Mutating a minibinder against a Halorubrum DUF7718 protein

The target is a DUF7718 domain-containing protein from Halorubrum, and the sequence shown may be just one domain of it.

Target: MTRQSDFEYVYEADRVGGVVFQIGARADPSTNNPESFAAILFFELADGSRIEVAKVDNAEHDEGEIHLDRFYRETGADIKDFEVPISNLWEAEDHLNEHARTYGQTYLKNHGKGLRDEG

Starting binder, 64 residues: SMTPEQQEELMERSQEFVERMIDLLKRLAKAGGEARKEVISQILAAYHQFRGFLLKLARKVAAN

Predicted complex (target, then binder):
Amino acid sequence: MTRQSDFEYVYEADRVGGVVFQIGARADPSTNNPESFAAILFFELADGSRIEVAKVDNAEHDEGEIHLDRFYRETGADIKDFEVPISNLWEAEDHLNEHARTYGQTYLKNHGKGLRDEG
Amino acid sequence: SMTPEQQEELMERSQEFVERMIDLLKRLAKAGGEARKEVISQILAAYHQFRGFLLKLARKVAAN
């Protein structure tokens, strides 16, 4: 059970339009000693699928250069933003928490129709 | 300065946080193994959620 979750902890950041936006944090060795880390703003579909809206991490690259993935963008959602004033995990969580409503609303605006029933 | 609505929300959320944290700390004292890891995760979640609320409230108050 704990091993199946990739987050050390998850909490609610905001609610917009009936959607609950959550932040999950993970780190190696741990969030108490985060040599590498990720903080992810996401929501879940009715079937339990996790939809990522934005992510801050240094864990996915050799030197751990901190960047923001802005998945909410209509175009360029896969382009990493290295120009963010974020220096650690707590600042990453603060950033996502502060912008959860805006990023979440933007995601639903740009991608929400694809989530309803387009298969 | 805070509005009456902001003051009430702060008091309510602070009371809820304290009550939740007391419960979690009691459970932590009795937990071992995997149950302990889950309690620690819930403590961290409660802390960050409340901290996020405080930061958002502080920004709203600054905008008043």
């Amino acid at each position: 059970m704990t091993r199946q979750s990739d987050f050390e902890y998850v909490y609610e950041a905001d609610r917009v339009g009936g959607v609950v936006f959550q932040i999950g944090a993970r780190a190696d060795p741990s969030t108490n000693n985060p040599e590498s880390f990720a903080a992810i703003l996401f929501f879940e579909l009715a079937d339990g699928s996790r939809i990522e809206v934005a992510k801050v991490d240094n864990a996915e690259h050799d030197e751990g250069e901190i960047h923001l993935d802005r998945f909410y963008r209509e175009t360029g959602a896969d382009i990493k933003d290295f120009e963010v004033p974020i220096s650690n995990l707590w600042e990453a969580e603060d950033h996502l928490n502060e912008h959860a409503r805006t990023y979440g609303q933007t995601y639903l605006k740009n991608h929400g129709k694809g989530l309803r029933d387009e298969g | 300065s805070m509005t009456p609505e902001q003051q009430e929300e702060l008091m309510e959320r602070s009371q809820e946080f304290v009550e939740r944290m007391i419960d979690l700390l009691k459970r932590l004292a009795k937990a071992g193994g995997e149950a302990r890891k889950e309690v620690i995760s819930q403590i961290l979640a409660a802390y960050h959620q409340f901290r996020g609320f405080l930061l958002k409230l502080a920004r709203k108050v600054a905008a008043n």

The target's site combines strand residues E8 to D14, loop residues T31 and N32, and a helical surface bearing W90, E93, D94, N97 and E98. The binder meets it with its second helix. All structures and binding outcomes here are computed, not measured.

Every mutation is in the binder and is made on the working design, the best so far, which is initially the starting sequence.

Is E34I/A45Y, written here as E34->I/A45->Y, an improvement on the starting binder?

Prediction: No, it is a large step backward, with no reliable bound pose. Binder E34 has no lasting target contact, while A45 grazes the target's Y9, V10 and Y11. Tyrosine may be too bulky beside that strand, though the mutations are not tested separately.

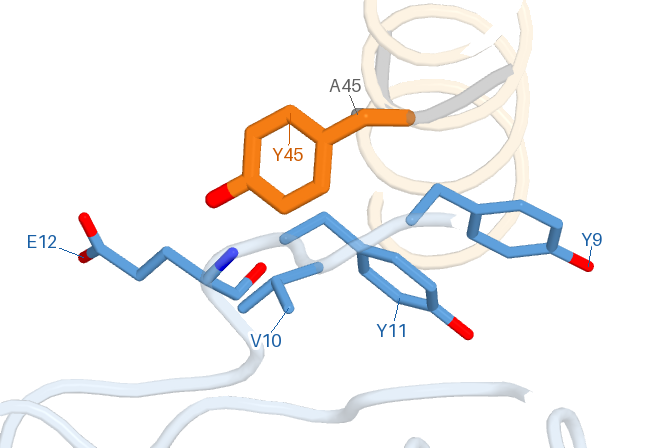
A45->Y is laid onto the earlier pose near target Y9 to E12, with the old side chain gray, the new one orange and target residues blue. The close-ups each come from a single predicted structure, whose polar contacts are dashed; the text counts only contacts that most of the models share.

Would L55->Y count as affinity maturation?

Prediction: No, it erodes affinity. Binder L55 rests against the target's D94, and with tyrosine the model cannot place the binder with confidence. The larger, stiffer ring may fit poorly there.

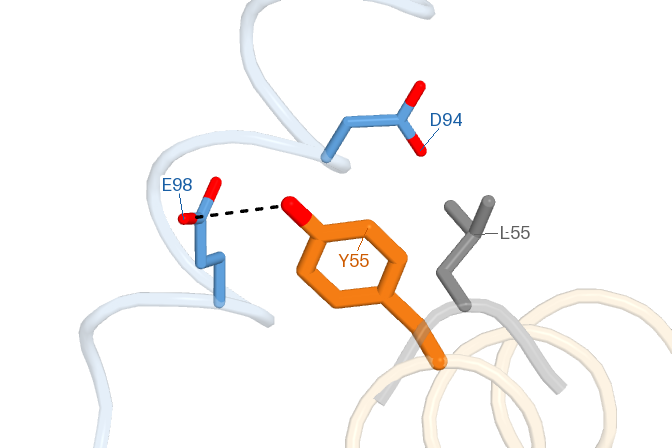
L55->Y is shown with target D94 and E98.

With L44->K/N64->Q in the binder, is the complex more or less stable?

Prediction: More stable. Binder L44 only packs against the target's Y9. Lysine keeps that packing, while its charged tip adds a salt bridge to target E8 and hydrogen bonds to T31 and N32. Binder L55 eases away from target D94. Position 64, in the binder's terminal loop, makes no steady contact either way, so K44 is the likelier cause, although it is not isolated. Both mutations enter the working design.

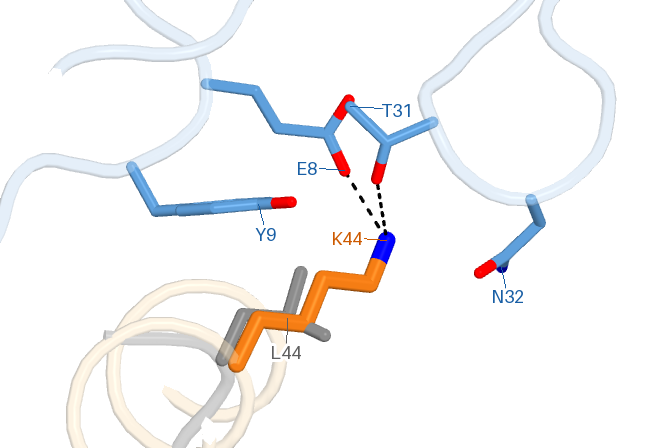
L44->K is shown with target E8, Y9, T31 and N32.

Which binds more tightly, A45->N/R51->F or the working design?

Prediction: The working design, by far. Binder N45 hydrogen-bonds to the backbone of target V10, but F51 gives up arginine's salt bridge to target D94, which binder R59 picks up. Despite further new bonds to the target's E12 and N97, binder S41 loses its bond to target E8, and K44 loses the target loop. Asparagine may be nudging this end of the helix out of place.

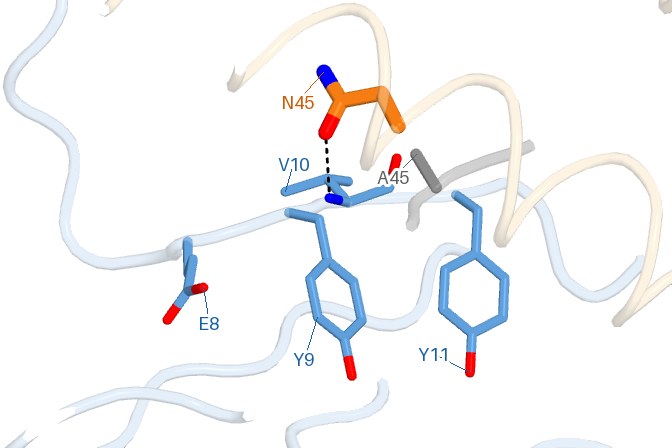
A45->N is shown with target E8 to Y11.

What does G52->R/L55->K do to the strength of the complex?

Prediction: It weakens it greatly, and no dependable pose emerges. Binder G52 and L55 only brush the target's N97 and D94, respectively. Positive charges look attractive beside this acidic helix, but these long side chains may lack room to place their tips.

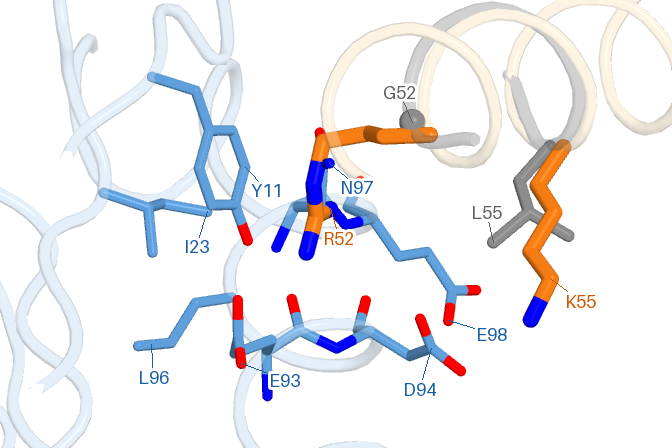
G52->R/L55->K is laid onto the earlier pose near target Y11, E93, D94, N97 and E98.

Does Q49->E/R51->M improve on the working design?

Prediction: Yes, it is an improvement. Binder E49 lies against the target's Y11, as glutamine does. M51 drops the salt bridge to target D94, but binder R59 takes it over, and the G52 backbone gains a hydrogen bond to target N97. The helix may be seating better, though neither mutation can be credited alone. Both are carried forward.

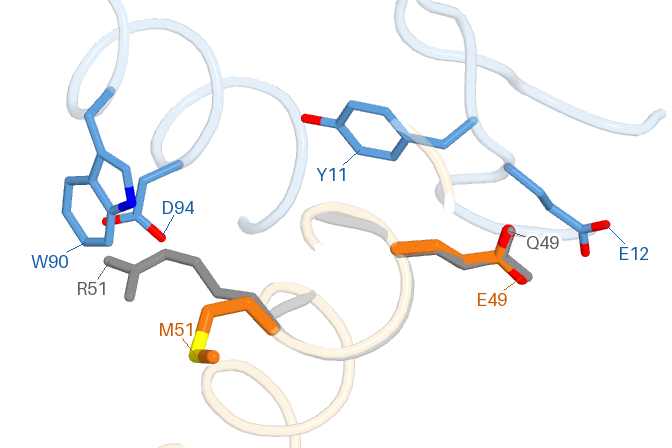
Q49->E/R51->M is shown with target Y11, E12, W90 and D94.

Does G52->I/K56->R mature affinity?

Prediction: No, affinity falls sharply. Binder I52 gains packing against the target's W90, D94 and N97. However, K56 bonds to the target's A13, D14 and N97, whereas R56 merely skims N97 and E98. Arginine keeps the charge, but its broad tip may not fit where lysine's does. Isoleucine, a mediocre helix former, could also contribute.

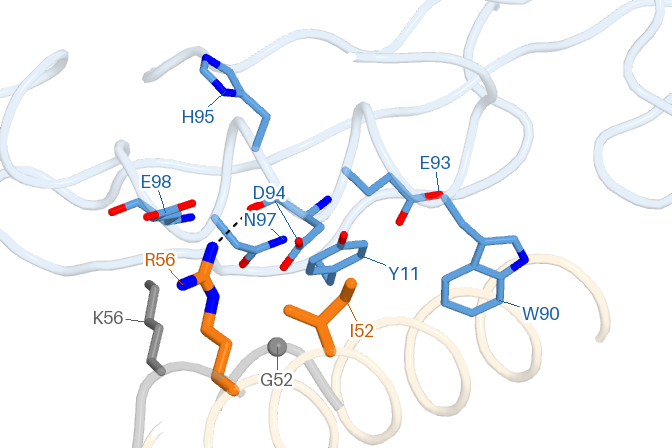
G52->I/K56->R is shown with target Y11, W90, E93, D94, N97 and E98.

Would K56->L make the complex more or less stable?

Prediction: Much less stable, with no trustworthy pose. Leucine cannot reproduce the binder lysine's salt bridge to target D14 or its hydrogen bonds to the A13 and N97 backbones. This single mutation suggests that the amino group is an important anchor.

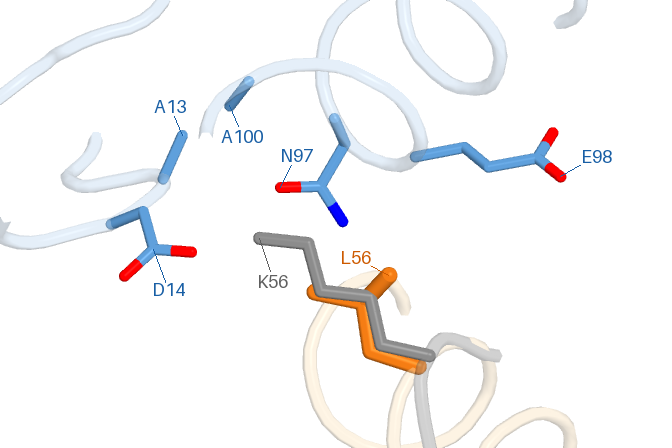
K56->L is shown with target A13, D14, N97 and E98.

Between G52->F and the working design, which holds the target more tightly?

Prediction: The G52->F variant. Binder G52 offers just a backbone hydrogen bond to target N97, while phenylalanine spreads across the target's W90, E93, D94 and N97. Binder H48 also packs against target E93. Covering this surface apparently outweighs the losses, which include binder K56's salt bridge to target D14. F52 joins the working design.

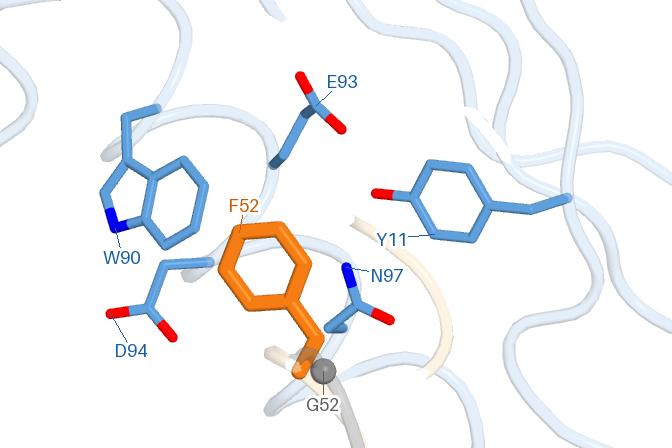
G52->F is shown with target Y11, W90, E93, D94 and N97.

How does R59->H affect the strength of the complex?

Prediction: It weakens it. Binder R59 forms salt bridges with the target's D94 and E98. Histidine, shorter and mostly uncharged, keeps no steady contact, so reach and charge both seem to matter.

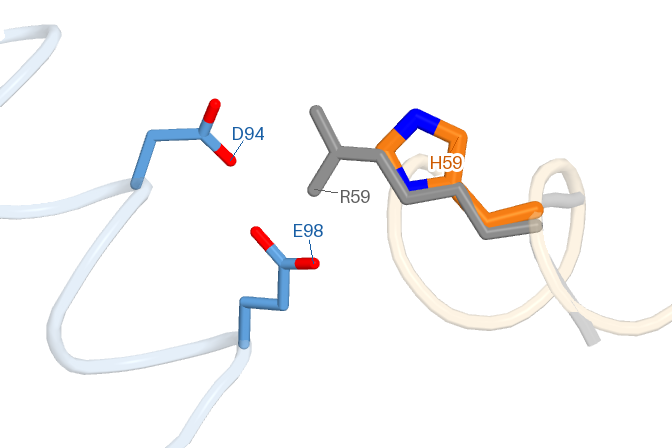
R59->H is shown with target D94 and E98.

Is R27->Q/F52->G an advance over the working design?

Prediction: No, it is a step backward. Position 27, in the binder's first helix, stays off the interface. Glycine removes the ring's packing on the target helix, and binder Y47 and H48 lose packing on target W90 and E93. Binder E49 also ends up near the like-charged target E12. Binder K56 regains target D14, evidently without making up the difference.

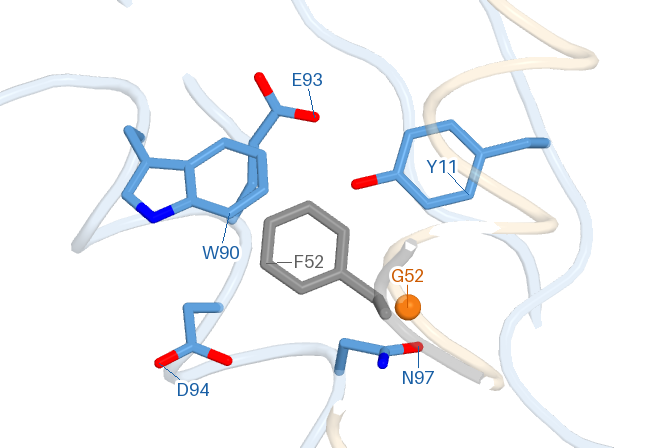
F52->G is shown with target Y11, W90, E93, D94 and N97.

Would A45->M be an affinity-maturing change?

Prediction: No, it erodes affinity severely and leaves the pose uncertain. Binder A45 sits right beside the target's Y9 to Y11, and even flexible methionine seems too large. Light contact need not mean spare room.

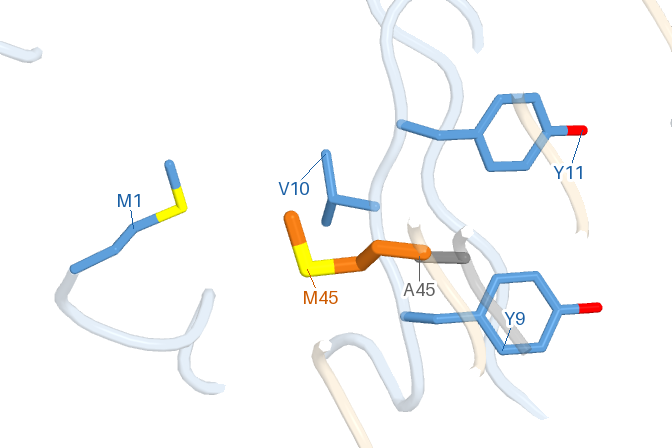
A45->M is shown with target M1, Y9, V10 and Y11.

If A45->L goes in instead, does the complex gain or lose stability?

Prediction: It loses a great deal, and again no convincing pose appears. Leucine suits helices, so crowding against the target strand is a likelier explanation than damage to the binder's fold.

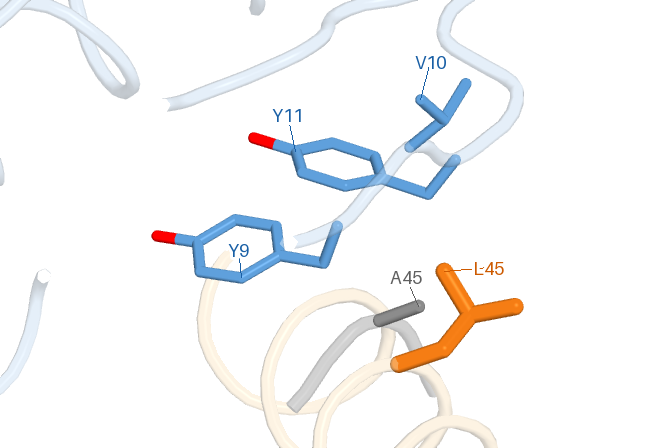
A45->L is shown with target Y9, V10 and Y11.

Which is the tighter binder, E38->I/F52->A or the working design?

Prediction: The working design, by a wide margin. Binder A52 touches the target's Y11 and bonds to N97 through its backbone, but cannot replace the ring. Binder Y47 and M51 both come off target W90. Position 38, earlier in the same binder helix, has no steady target contact before or after, so the contacts do not explain why this fares worse than the glycine design.

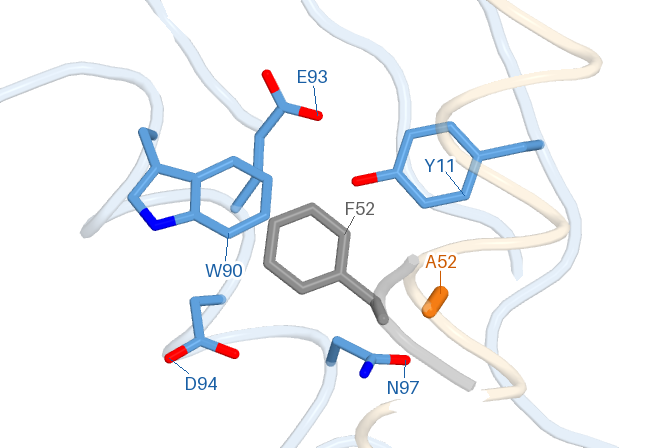
F52->A is shown with target Y11, W90, E93, D94 and N97.

What does A45->G/F52->G do to binding strength?

Prediction: It weakens it. Binder G45 skims the target strand as alanine does, but the ring's packing is gone, K44 lets go of target T31 and N32, and Y47 leaves target W90. Glycines may also loosen the helix.

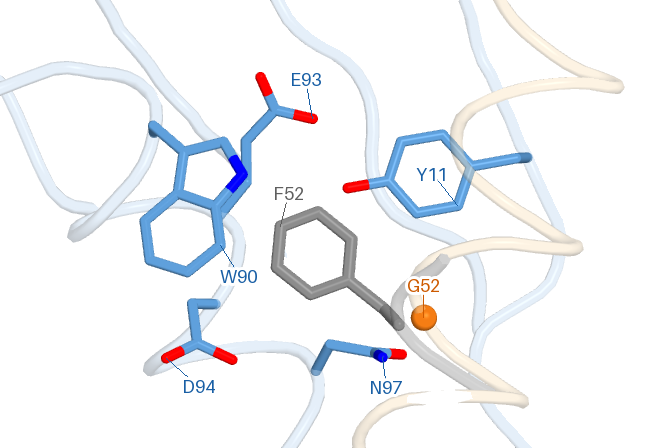
F52->G, from the A45->G/F52->G design, is shown with target Y11, W90, E93, D94 and N97.

Does A45->G/F52->L improve binding?

Prediction: No, it is a setback. Binder L52 reaches the same target residues as phenylalanine, plus Y11. Yet binder K44 again loses the target loop, and Y47 loses target W90. The loop loss recurs with G45, hinting that alanine steadies that end, so leucine cannot be blamed alone.

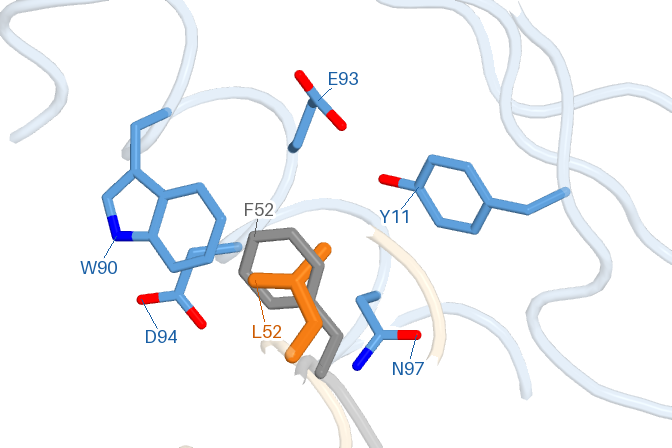
F52->L, from the A45->G/F52->L design, is shown with target Y11, W90, E93, D94 and N97.

Does E49->V mature affinity?

Prediction: No, it erodes affinity markedly. Valine still packs against the target's Y11, but bonds break along the helix: binder K44 to target N32, K56 to A13, and R59 to E98. Valine branches close to the backbone, which may distort the helix or shift its seating.

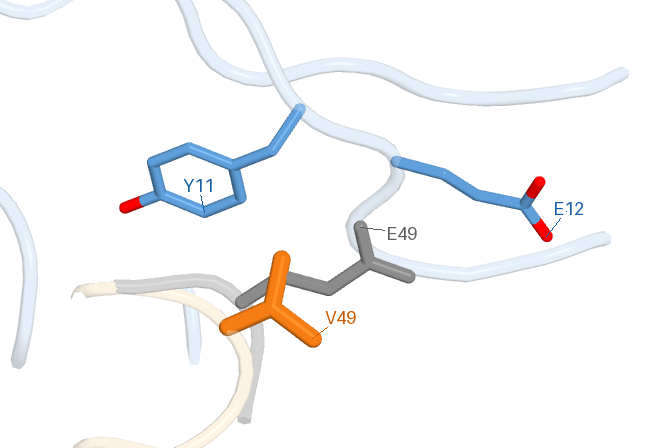
E49->V is shown with target Y11 and E12.

The best design overall carries L44->K, Q49->E, R51->M, G52->F and N64->Q. It is predicted to bind far better than the start, with a confidently modelled interface.

Final binder: SMTPEQQEELMERSQEFVERMIDLLKRLAKAGGEARKEVISQIKAAYHEFMFFLLKLARKVAAQ

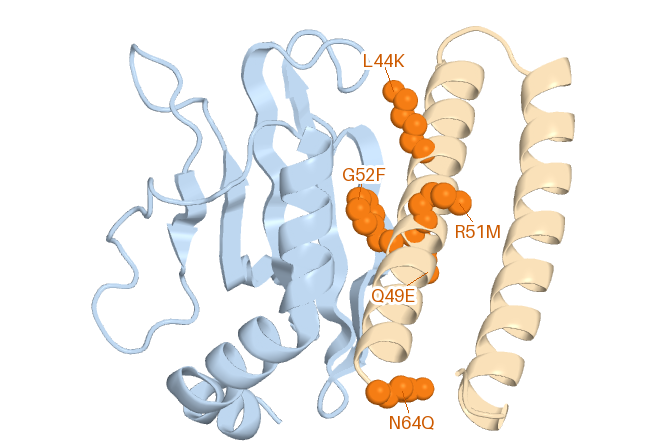
The final complex shows the target in pale blue, the binder in pale orange and side chains that differ from the start as orange spheres.

For this target, the predictions favor a helix with a well-packed middle and positive charges on either side. In the middle, binder F52 covers the target's W90, E93, D94 and N97, while Y47 and M51 lean on W90. Binder H48 bridges the target's strand and helix, packing on Y9, Y11, W90 and E93 and hydrogen-bonding to E93. Apart from position 51, these supporting residues are untested.

On one side, binder S41 bonds to the target's E8 backbone, and lysine at 44 reaches target E8, T31 and N32. On the other, lysine at 56 bonds to the target's A13 backbone, and arginine at 59 pairs with target D94 and E98. Beside the target strand, the predictions favor alanine at 45 and glutamate over valine at 49. They disfavor anything larger than alanine at 45, a shrunken side chain at 52, tyrosine at 55, replacing K56 or R59, and adding positive charge at 52 and 55 together.